# Interface edits in a minibinder against a YbaB/EbfC family protein

The target is a YbaB/EbfC family DNA-binding protein from *Microbacterium*.

Target sequence: MDQTAAEEVREALQRIDEQVAQAAAHADEMQLLAAQISELSAEVSSPRGEVSITVDVSGRLTDLRFDDSAFDLTPRELSALVLDAVAEGYRRTSTASVDLAEATLGPQSPTVAHLRDGVEANAPRINRPDEGTIR

Starting binder sequence: SNGWAAQAASMVRPAAKQHIGAFSRALVDWVKKAVGRLSREEIVDLAVERIDKFVRVIDRFGVFSESELREIRDELLKILFDTIDEEERKRA

Structure prediction before any mutation:
């Protein structure tokens, strides 16, 4: 196709505008995803119900409740249950975040792949303080 | 702490940087075609408008500080003027 130089200049400018539009659409998807993820939380109870906690997606503890039975435990036992519950809460919110990202962006999204790799790298590796020194 | 925000930033920044690269390449390509056809003033006006719009879009990714956004804008402006100057030198 023979194009005038004017047509080439106009088409190249349109490609700039297309790059801006593509970036804007991607930013909109990220903002929507971030808003949906920010609403996630997990409520976790210890195996026998001694402790119940709620963590948000940032790992922030937003609620902590003790049943009367919690106070039959040593302070170290109780601390371990809380830390276990928080770790499980983090695992649940992290997994839910990746699942939501996949539902929003699609399973082929590089962003979903990166998030999944990050959750795998950080999940079960969030360590409590050394339990050997708590007694 | 905001563990999600930090994790999102580490994953979202590469995506935003990919868009910066694509915009930069499109900008360079257009400038090379526009020099000699549009005046320097016209080229600068059209490009700066789009650079400013693009930087506002990059800001919406939520992973760049104000100083980083200024650096991105300054780099794009440098690319613009360096490309114009090089193309004008070739045509001199």

All structures and changes in binding described here are computed predictions, not laboratory measurements.

## Design 1

If M11Y, W30F and R50Y are made in the starting binder, predicted binding stays put. Binder Tyr11 trades target His114 for Met30 and Thr111. Binder Phe30, lacking the indole NH, loses a hydrogen bond to the target's Val9 backbone, and binder Tyr50 gives up a salt bridge with target Asp17. Neither polar interaction seems indispensable, though gains and losses may cancel. The starting binder remains the incumbent.

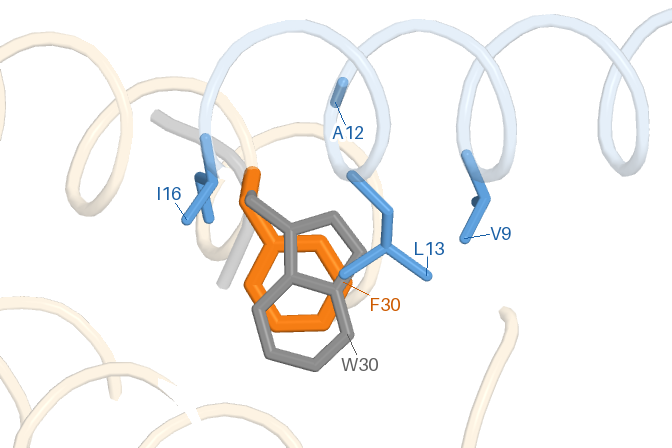
W30F beside target Val9, Ala12, Leu13 and Ile16, with the old side chain in gray, the new one in orange and target residues in blue. Here and below, any dashes link polar atoms that lie close in one sampled model; a bond that most other predictions lack is treated as absent in the text.

## Design 2

The predicted effect of W4Y and M11Q, judged against the incumbent, is neutral. Tyr4, in the binder's N-terminal loop, leaves target Ile37, reaches Tyr90, Ser94 and Ser97, and hydrogen-bonds to the backbone of Gly118 and Val119. Binder Gln11 loses target Leu115 but hydrogen-bonds to His114. The new bonds may only repay the cost of taking polar groups out of water. Neither edit is kept.

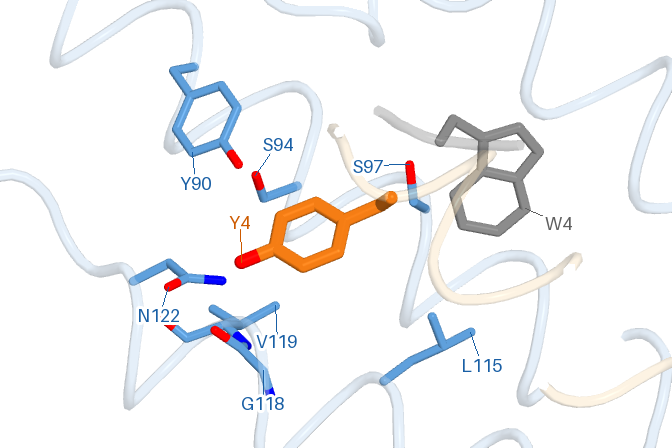
W4Y with target residues including Tyr90, Leu115, Gly118 and Val119.

## Design 3

In the presence of W4K, M11F and A22T, modelled binding appears unaffected. Binder Phe11 spreads across a hydrophobic patch that includes target Met30, Leu33, Ala34 and Ile37, and binder Thr22 meets target Gln19. Binder Lys4 bonds to the target's Ser38 backbone but abandons Ile37 and Leu115, which may offset any gain. The incumbent stands.

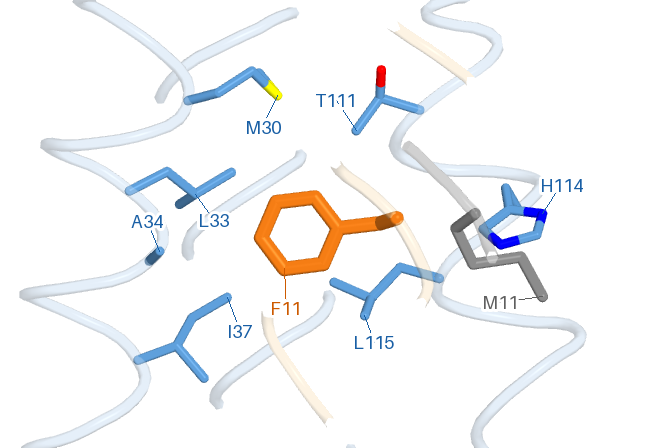
M11F among target residues including Met30, Leu33, Ile37 and Leu115.

## Design 4

The computed affinity of the variant with A26L, V57A and F61G comes out even with the incumbent's. Leu26, on the binder's first helix, adds target Arg15 and Gln19. On its second helix, Ala57 still reaches target Ala23 and Ala24, while Gly61 lacks the ring that covered target His26, Ala27 and Met30. The larger leucine may compensate for that loss. The edits are dropped.

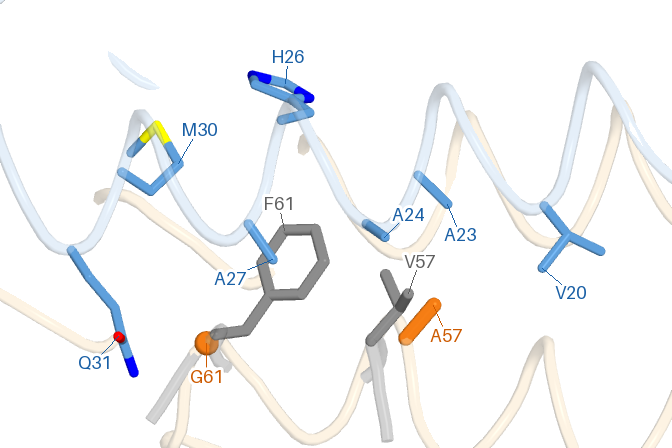
V57A and F61G opposite target residues including Ala23, Ala24, Ala27 and Met30.

## Design 5

G3T, A22M and R37E are expected to leave affinity intact. Binder Thr3 and Met22 only graze the target. Glu37, in the loop between the binder's helices, rests against target Ala5 and Val9 as arginine did, suggesting that this contact uses the aliphatic stem of the side chain more than its charge. The incumbent is unchanged.

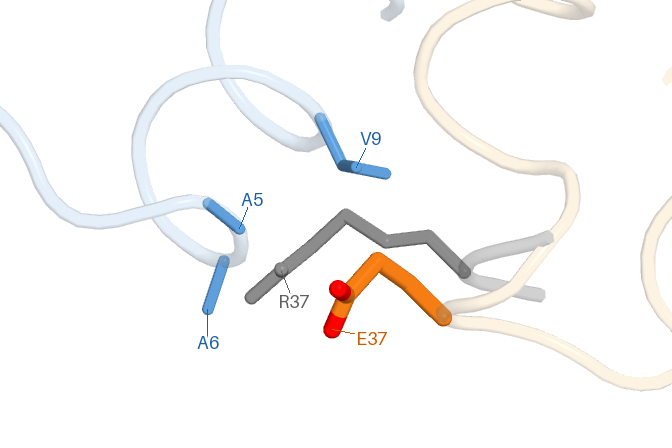
R37E near target Ala5, Ala6 and Val9.

## Design 6

Together, Q7L, P14F and A22I are predicted to favor complex formation. All lie on the binder's first helix. Leu7 settles against target Gly118, Val119 and Asn122, in a region that glutamine only brushed. Phe14 covers target Pro110, Thr111 and His114, whereas proline had no stable contact, and Ile22 engages target Gln19. Binder Ser10 also gains a hydrogen bond to target His114.

Added nonpolar burial is a plausible cause, and removing a proline may steady the helix, but this design cannot apportion the credit. It becomes the incumbent, with all three edits carried forward.

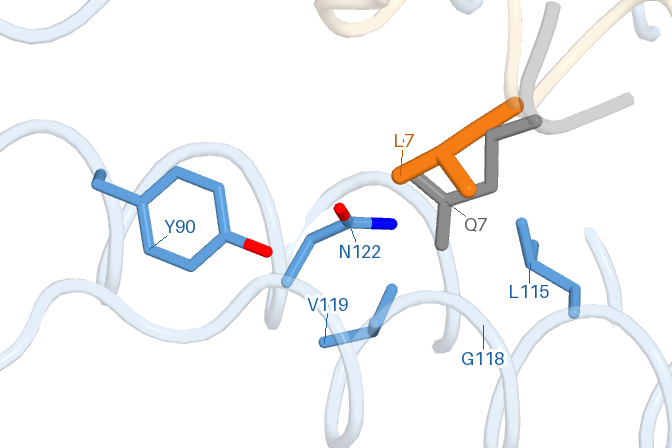
Q7L beside target Tyr90, Leu115, Gly118, Val119 and Asn122.

## Design 7

If L7S, R50Q and R60A are made in the new incumbent, predicted binding holds level. Binder Ser7 replaces nonpolar contact with hydrogen bonds to target Asn122 and the Gly118 backbone. The salt bridges to target Asp17 and Asp28 disappear, although binder Gln50 hydrogen-bonds to the former. These ion pairs may contribute little, as is common where water competes for them. None of the edits is retained.

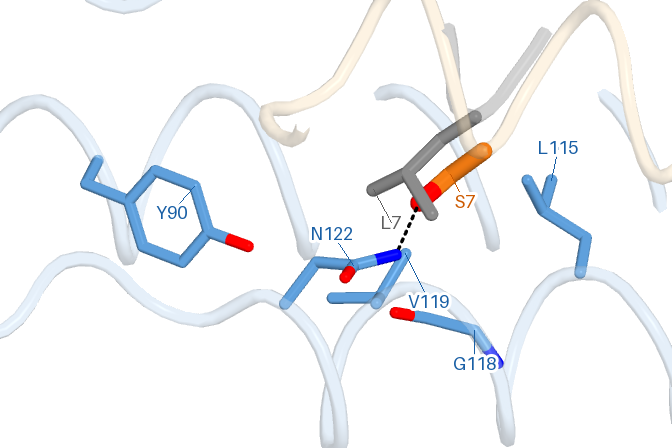
L7S facing target residues including Gly118, Val119 and Asn122.

## Design 8

The effect of F14I and L27H, judged against the incumbent, is a reduction in predicted binding. Binder Ile14 keeps target His114 but no longer reaches Pro110 or Thr111, so a branched side chain may be a poor substitute for the broad ring. Binder His27 brings a polar group against target Ile16, which could also carry a cost. Both edits are rejected.

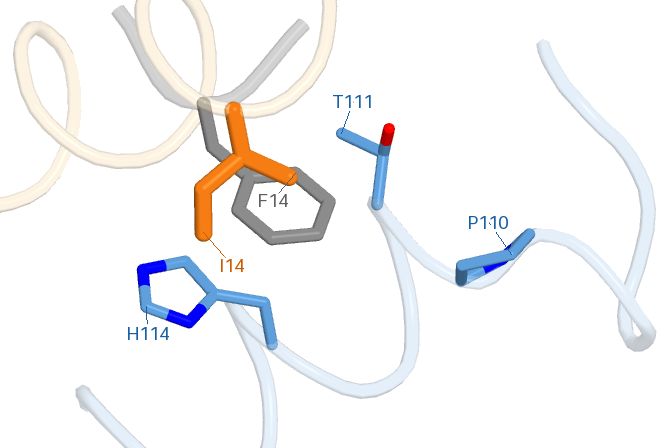
F14I beside target Pro110, Thr111 and His114.

## Design 9

With L46K and R60E present, computed binding appears unchanged. Lys46, on the binder's second helix, largely withdraws from target Leu13, and binder Glu60 replaces the salt bridge to target Asp28 with a nearby like charge. Tolerance of this reversal suggests that charge at binder position 60 matters little. The incumbent is retained.

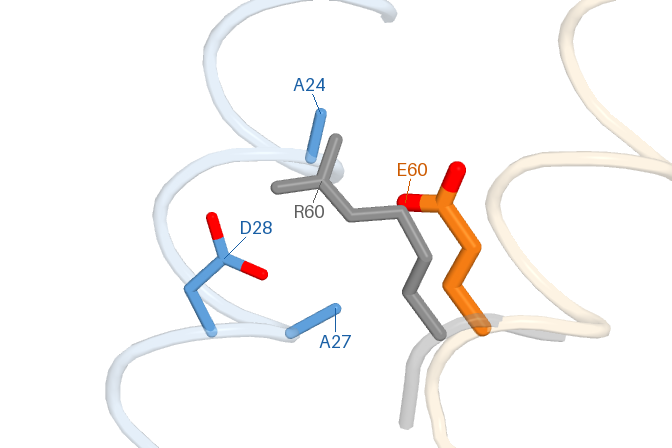
R60E near target Ala24, Ala27 and Asp28.

## Design 10

Set against the incumbent, the variant with A5S and W30Y comes out ahead in predicted affinity. Binder Ser5 makes a backbone hydrogen bond to target Ser38, where alanine had no lasting contact. Nearby, binder Trp4 moves from target Val57 and Ser97 to Gln31 and Ala34, and binder Ala8 also meets target Ala34. Binder Tyr30 keeps target Ala12, Leu13 and Ile16 but loses Val9.

The new contacts point to a better-seated N-terminal loop, although neither edit is tested alone. Both are carried forward in the new incumbent.

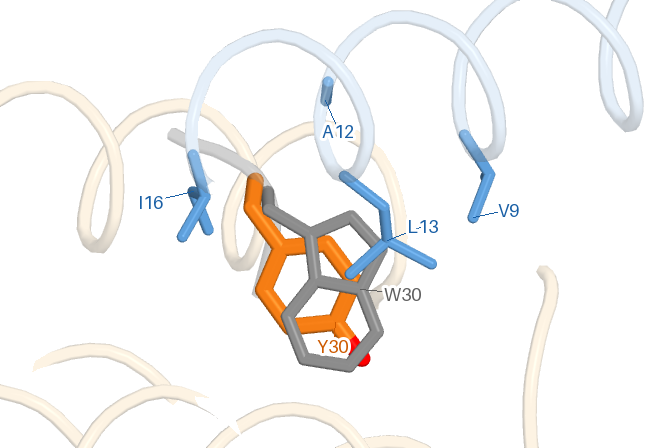
W30Y against target Val9, Ala12, Leu13 and Ile16.

## Design 11

K17E, I22A and A26L are expected to leave affinity where it is. Binder position 17 makes no stable contact with either charge. Binder Ala22 still touches target Gln19, so isoleucine's bulk seems unnecessary, at least when binder Leu26 extends from target Ile16 to Arg15 and Gln19. The edits are set aside.

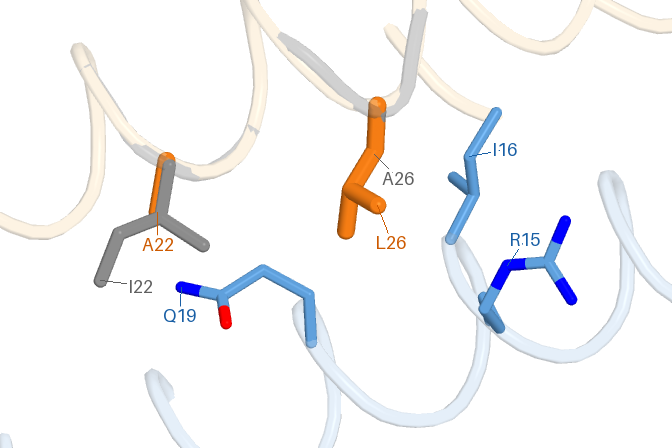
A26L and I22A beside target Arg15, Ile16 and Gln19.

## Design 12

Y30W, R37K and A47G likely leave complex formation unaffected, according to the prediction. The restored binder Trp30 regains target Val9, binder Lys37 loses the salt bridge that arginine now makes with target Glu8, and binder Gly47 has no steady target partner. Either ring seems to serve at position 30, weakening the case that W30Y drives the gain in design 10. The incumbent stands.

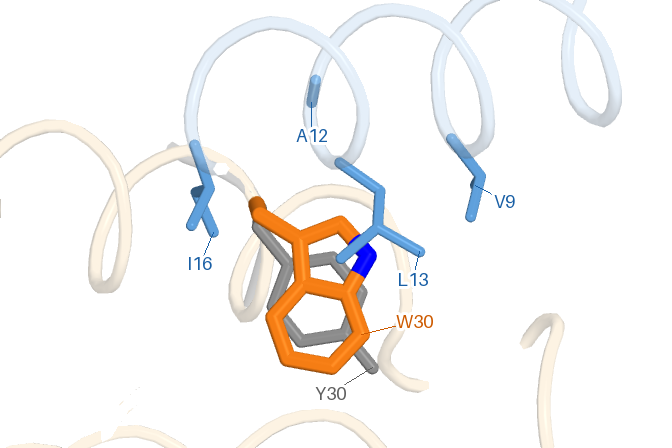
Y30W against target Val9, Ala12, Leu13 and Ile16.

## Design 13

If W4R and R37K are introduced, predicted binding stays about the same. Binder Arg4 keeps the tryptophan's partners, lying against target Ala34 and hydrogen-bonding to Gln31, so a long polar side chain can apparently stand in for the ring. Binder Lys37 retains target Met1 and Ala5 but loses Glu8 and Val9. Neither edit is kept.

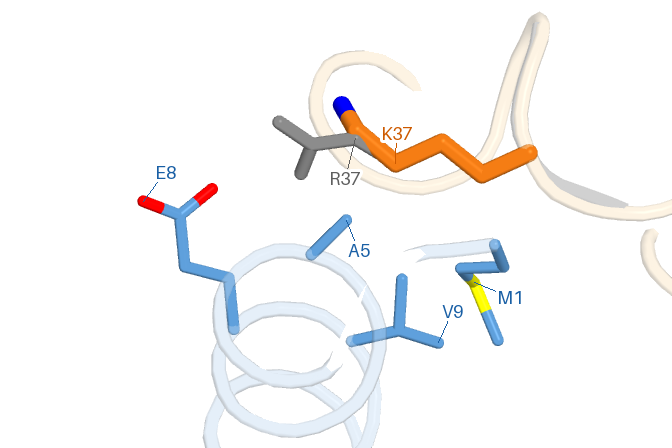
R37K near target Met1, Ala5, Glu8 and Val9.

## Design 14

Relative to the incumbent, the computed effect of S5H and M11W is neutral. Binder Trp11 keeps methionine's partners, adds target Ala101 and His114, and bonds to the Thr111 backbone. Binder His5 loses the bond to target Ser38, and binder Trp4 shifts from target Gln31 toward Ile37, Ser38 and Val57. Either the larger ring compensates for the rearranged loop, or both changes are minor. The edits are not adopted.

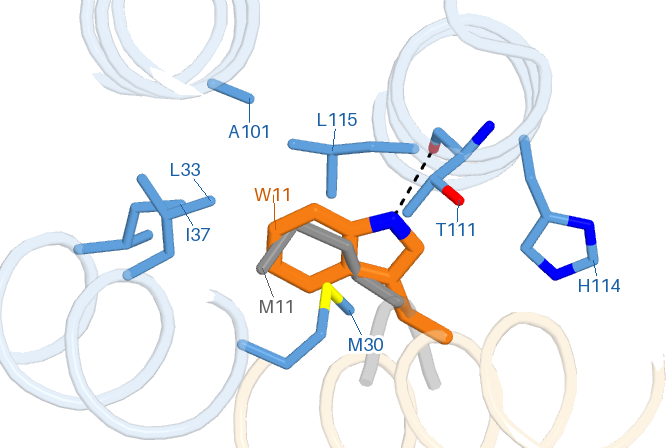
M11W among target residues including Met30, Ile37, Ala101, Thr111 and Leu115.

## Design 15

The variant with A34S, R50K and R60Y comes out level with the incumbent in predicted affinity. Binder Ser34, like alanine, only skims target Val9. Binder Lys50 preserves the salt bridge with target Asp17 but loses Leu13, while binder Tyr60 lies along target Ala27, Asp28 and Gln31 and swaps a salt bridge for a hydrogen bond. These look like roughly equivalent exchanges, and the incumbent remains.

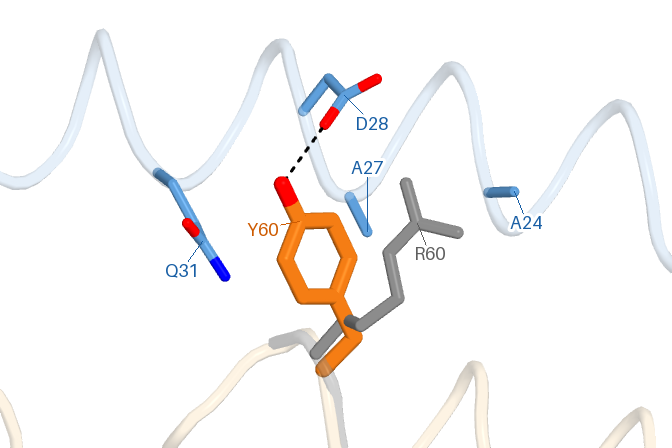
R60Y beside target Ala24, Ala27, Asp28 and Gln31.

## Design 16

L7I, R37E and F61L are expected to preserve affinity. Binder Ile7 keeps target Gly118 but loses Leu115 and Val119, binder Glu37 loses target Met1 and Glu8, and binder Leu61 retains only target Ala27. Small gains elsewhere, such as binder Met11 reaching target Ala34, do not clearly explain why these losses are tolerated. The edits are dropped.

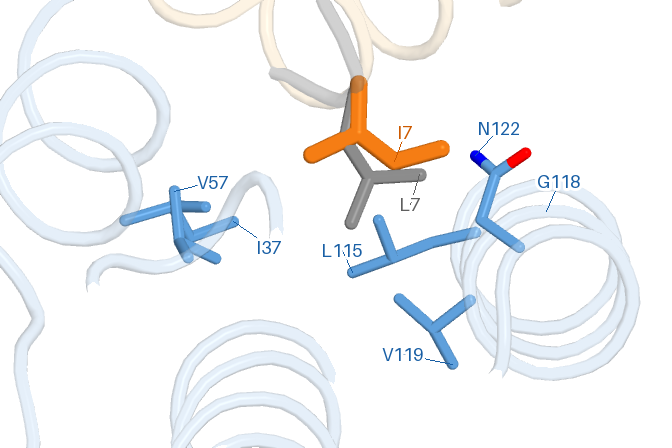
L7I with target residues including Leu115, Gly118 and Val119.

## Design 17

S5A and F14H are predicted to disfavor complex formation strongly. Binder His14, smaller and more polar than phenylalanine, holds target His114 but loses Pro110 and Thr111. Binder Ala5 loses the bond to target Ser38, and binder Trp4 and Ala8 both leave target Ala34. Disturbing both sites together may account for the size of the drop. The incumbent is kept.

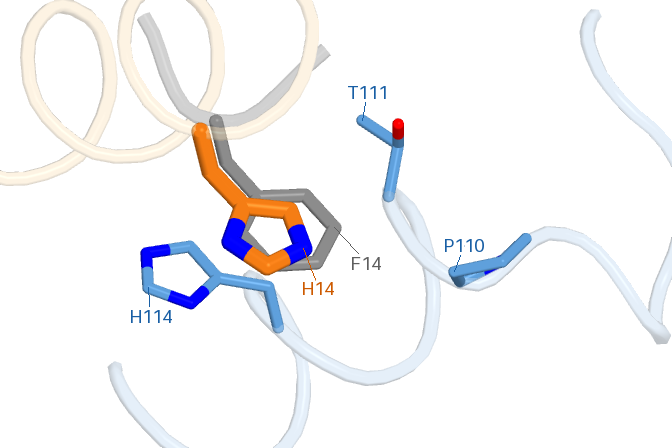
F14H beside target Pro110, Thr111 and His114.

## Design 18

If M11I and R50I are made, modelled binding stays put. Binder Ile11 keeps target Met30 and Leu115 but loses Leu33, Ile37 and Thr111, and binder Ile50 keeps target Ile16 but loses Leu13 and Asp17. The thinner contacts do not explain the even result, though it matches the earlier tolerance of both positions. Neither edit is carried forward.

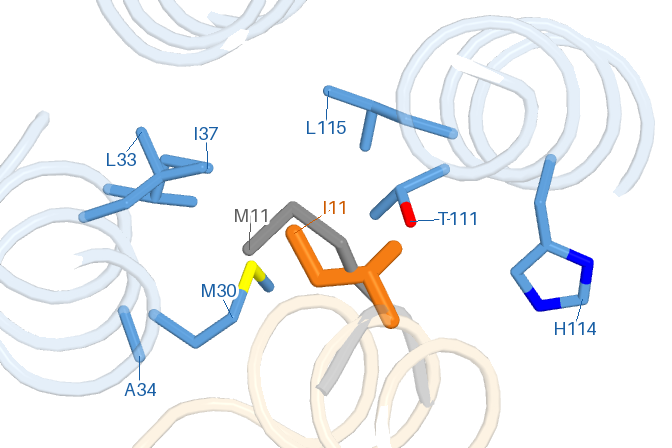
M11I among target residues including Met30, Leu33, Ile37 and Leu115.

## Design 19

The effect of S5D and F14M, judged against the incumbent, is a large reduction in predicted binding. Binder Asp5 loses target Ser38, and binder Trp4 and Ala8 again leave target Ala34. Binder Met14 touches the same target residues as phenylalanine, so lost partners at that position are not the cause. A flexible chain may fit there less well than a flat ring, the displaced loop may be responsible, or both. The edits are rejected.

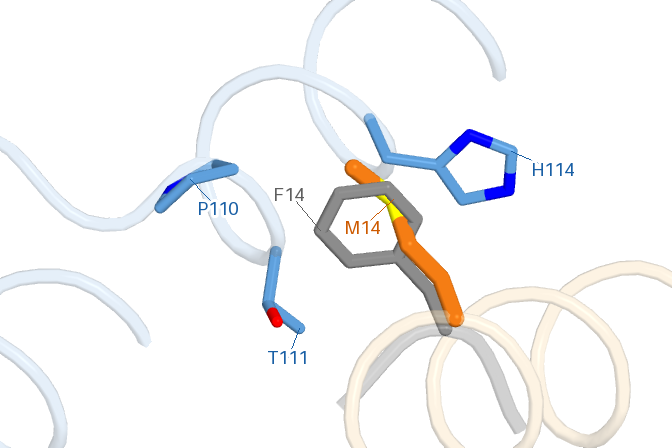
F14M beside target Pro110, Thr111 and His114.

## The resulting binder and the target's preferences

The best binder overall is design 10, which carries A5S, Q7L, P14F, A22I and W30Y. Its predicted binding is far better than that of the starting binder, and its interface is modelled with confidence.

Final binder sequence: SNGWSALAASMVRFAAKQHIGIFSRALVDYVKKAVGRLSREEIVDLAVERIDKFVRVIDRFGVFSESELREIRDELLKILFDTIDEEERKRA

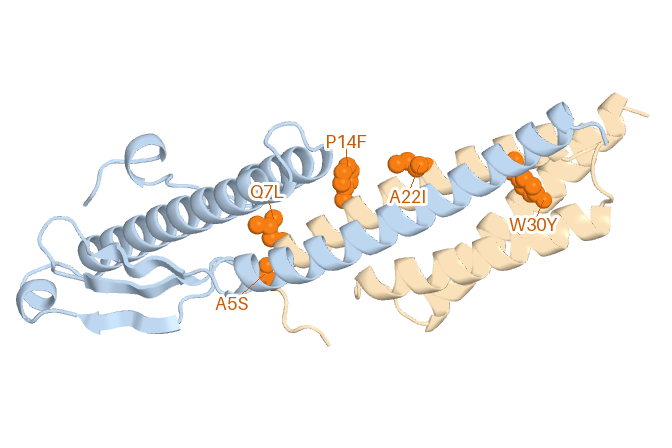
The final complex, with the target in pale blue, the binder in pale orange and side chains that differ from the start as orange spheres.

The predictions most consistently favor phenylalanine at binder position 14, lying across target Pro110, Thr111 and His114. Every design that replaces it, whether with isoleucine, histidine or methionine, falls behind, although each carries a second edit. They also favor serine at binder position 5, with the loop seated by target Ala34 and Ser38. That evidence is weaker, since histidine is tolerated there alongside M11W. The change most clearly to avoid is replacing binder Ser5 and Phe14 together.

Elsewhere, the modelled interface is largely nonpolar. Binder Leu7 and Met11 cover the surface around target Leu115, though both positions accept polar residues in the combinations tried. Each aromatic side chain tried at binder position 30 covers target Ala12, Leu13 and Ile16. Binder Phe23 and Phe54 meet target Val20, and binder His19 bonds to target His26, but these are never edited and their importance is untested. Histidine at binder position 27, beside target Ile16, remains suspect.

The salt bridges from binder positions 37, 50 and 60 appear dispensable, and extra contacts alone often bring no predicted gain. The predictions instead favor a binder that keeps its nonpolar face along the target's long N-terminal helix, seats its own N-terminal loop at the end of that helix, and presents a phenyl ring to target Pro110, Thr111 and His114.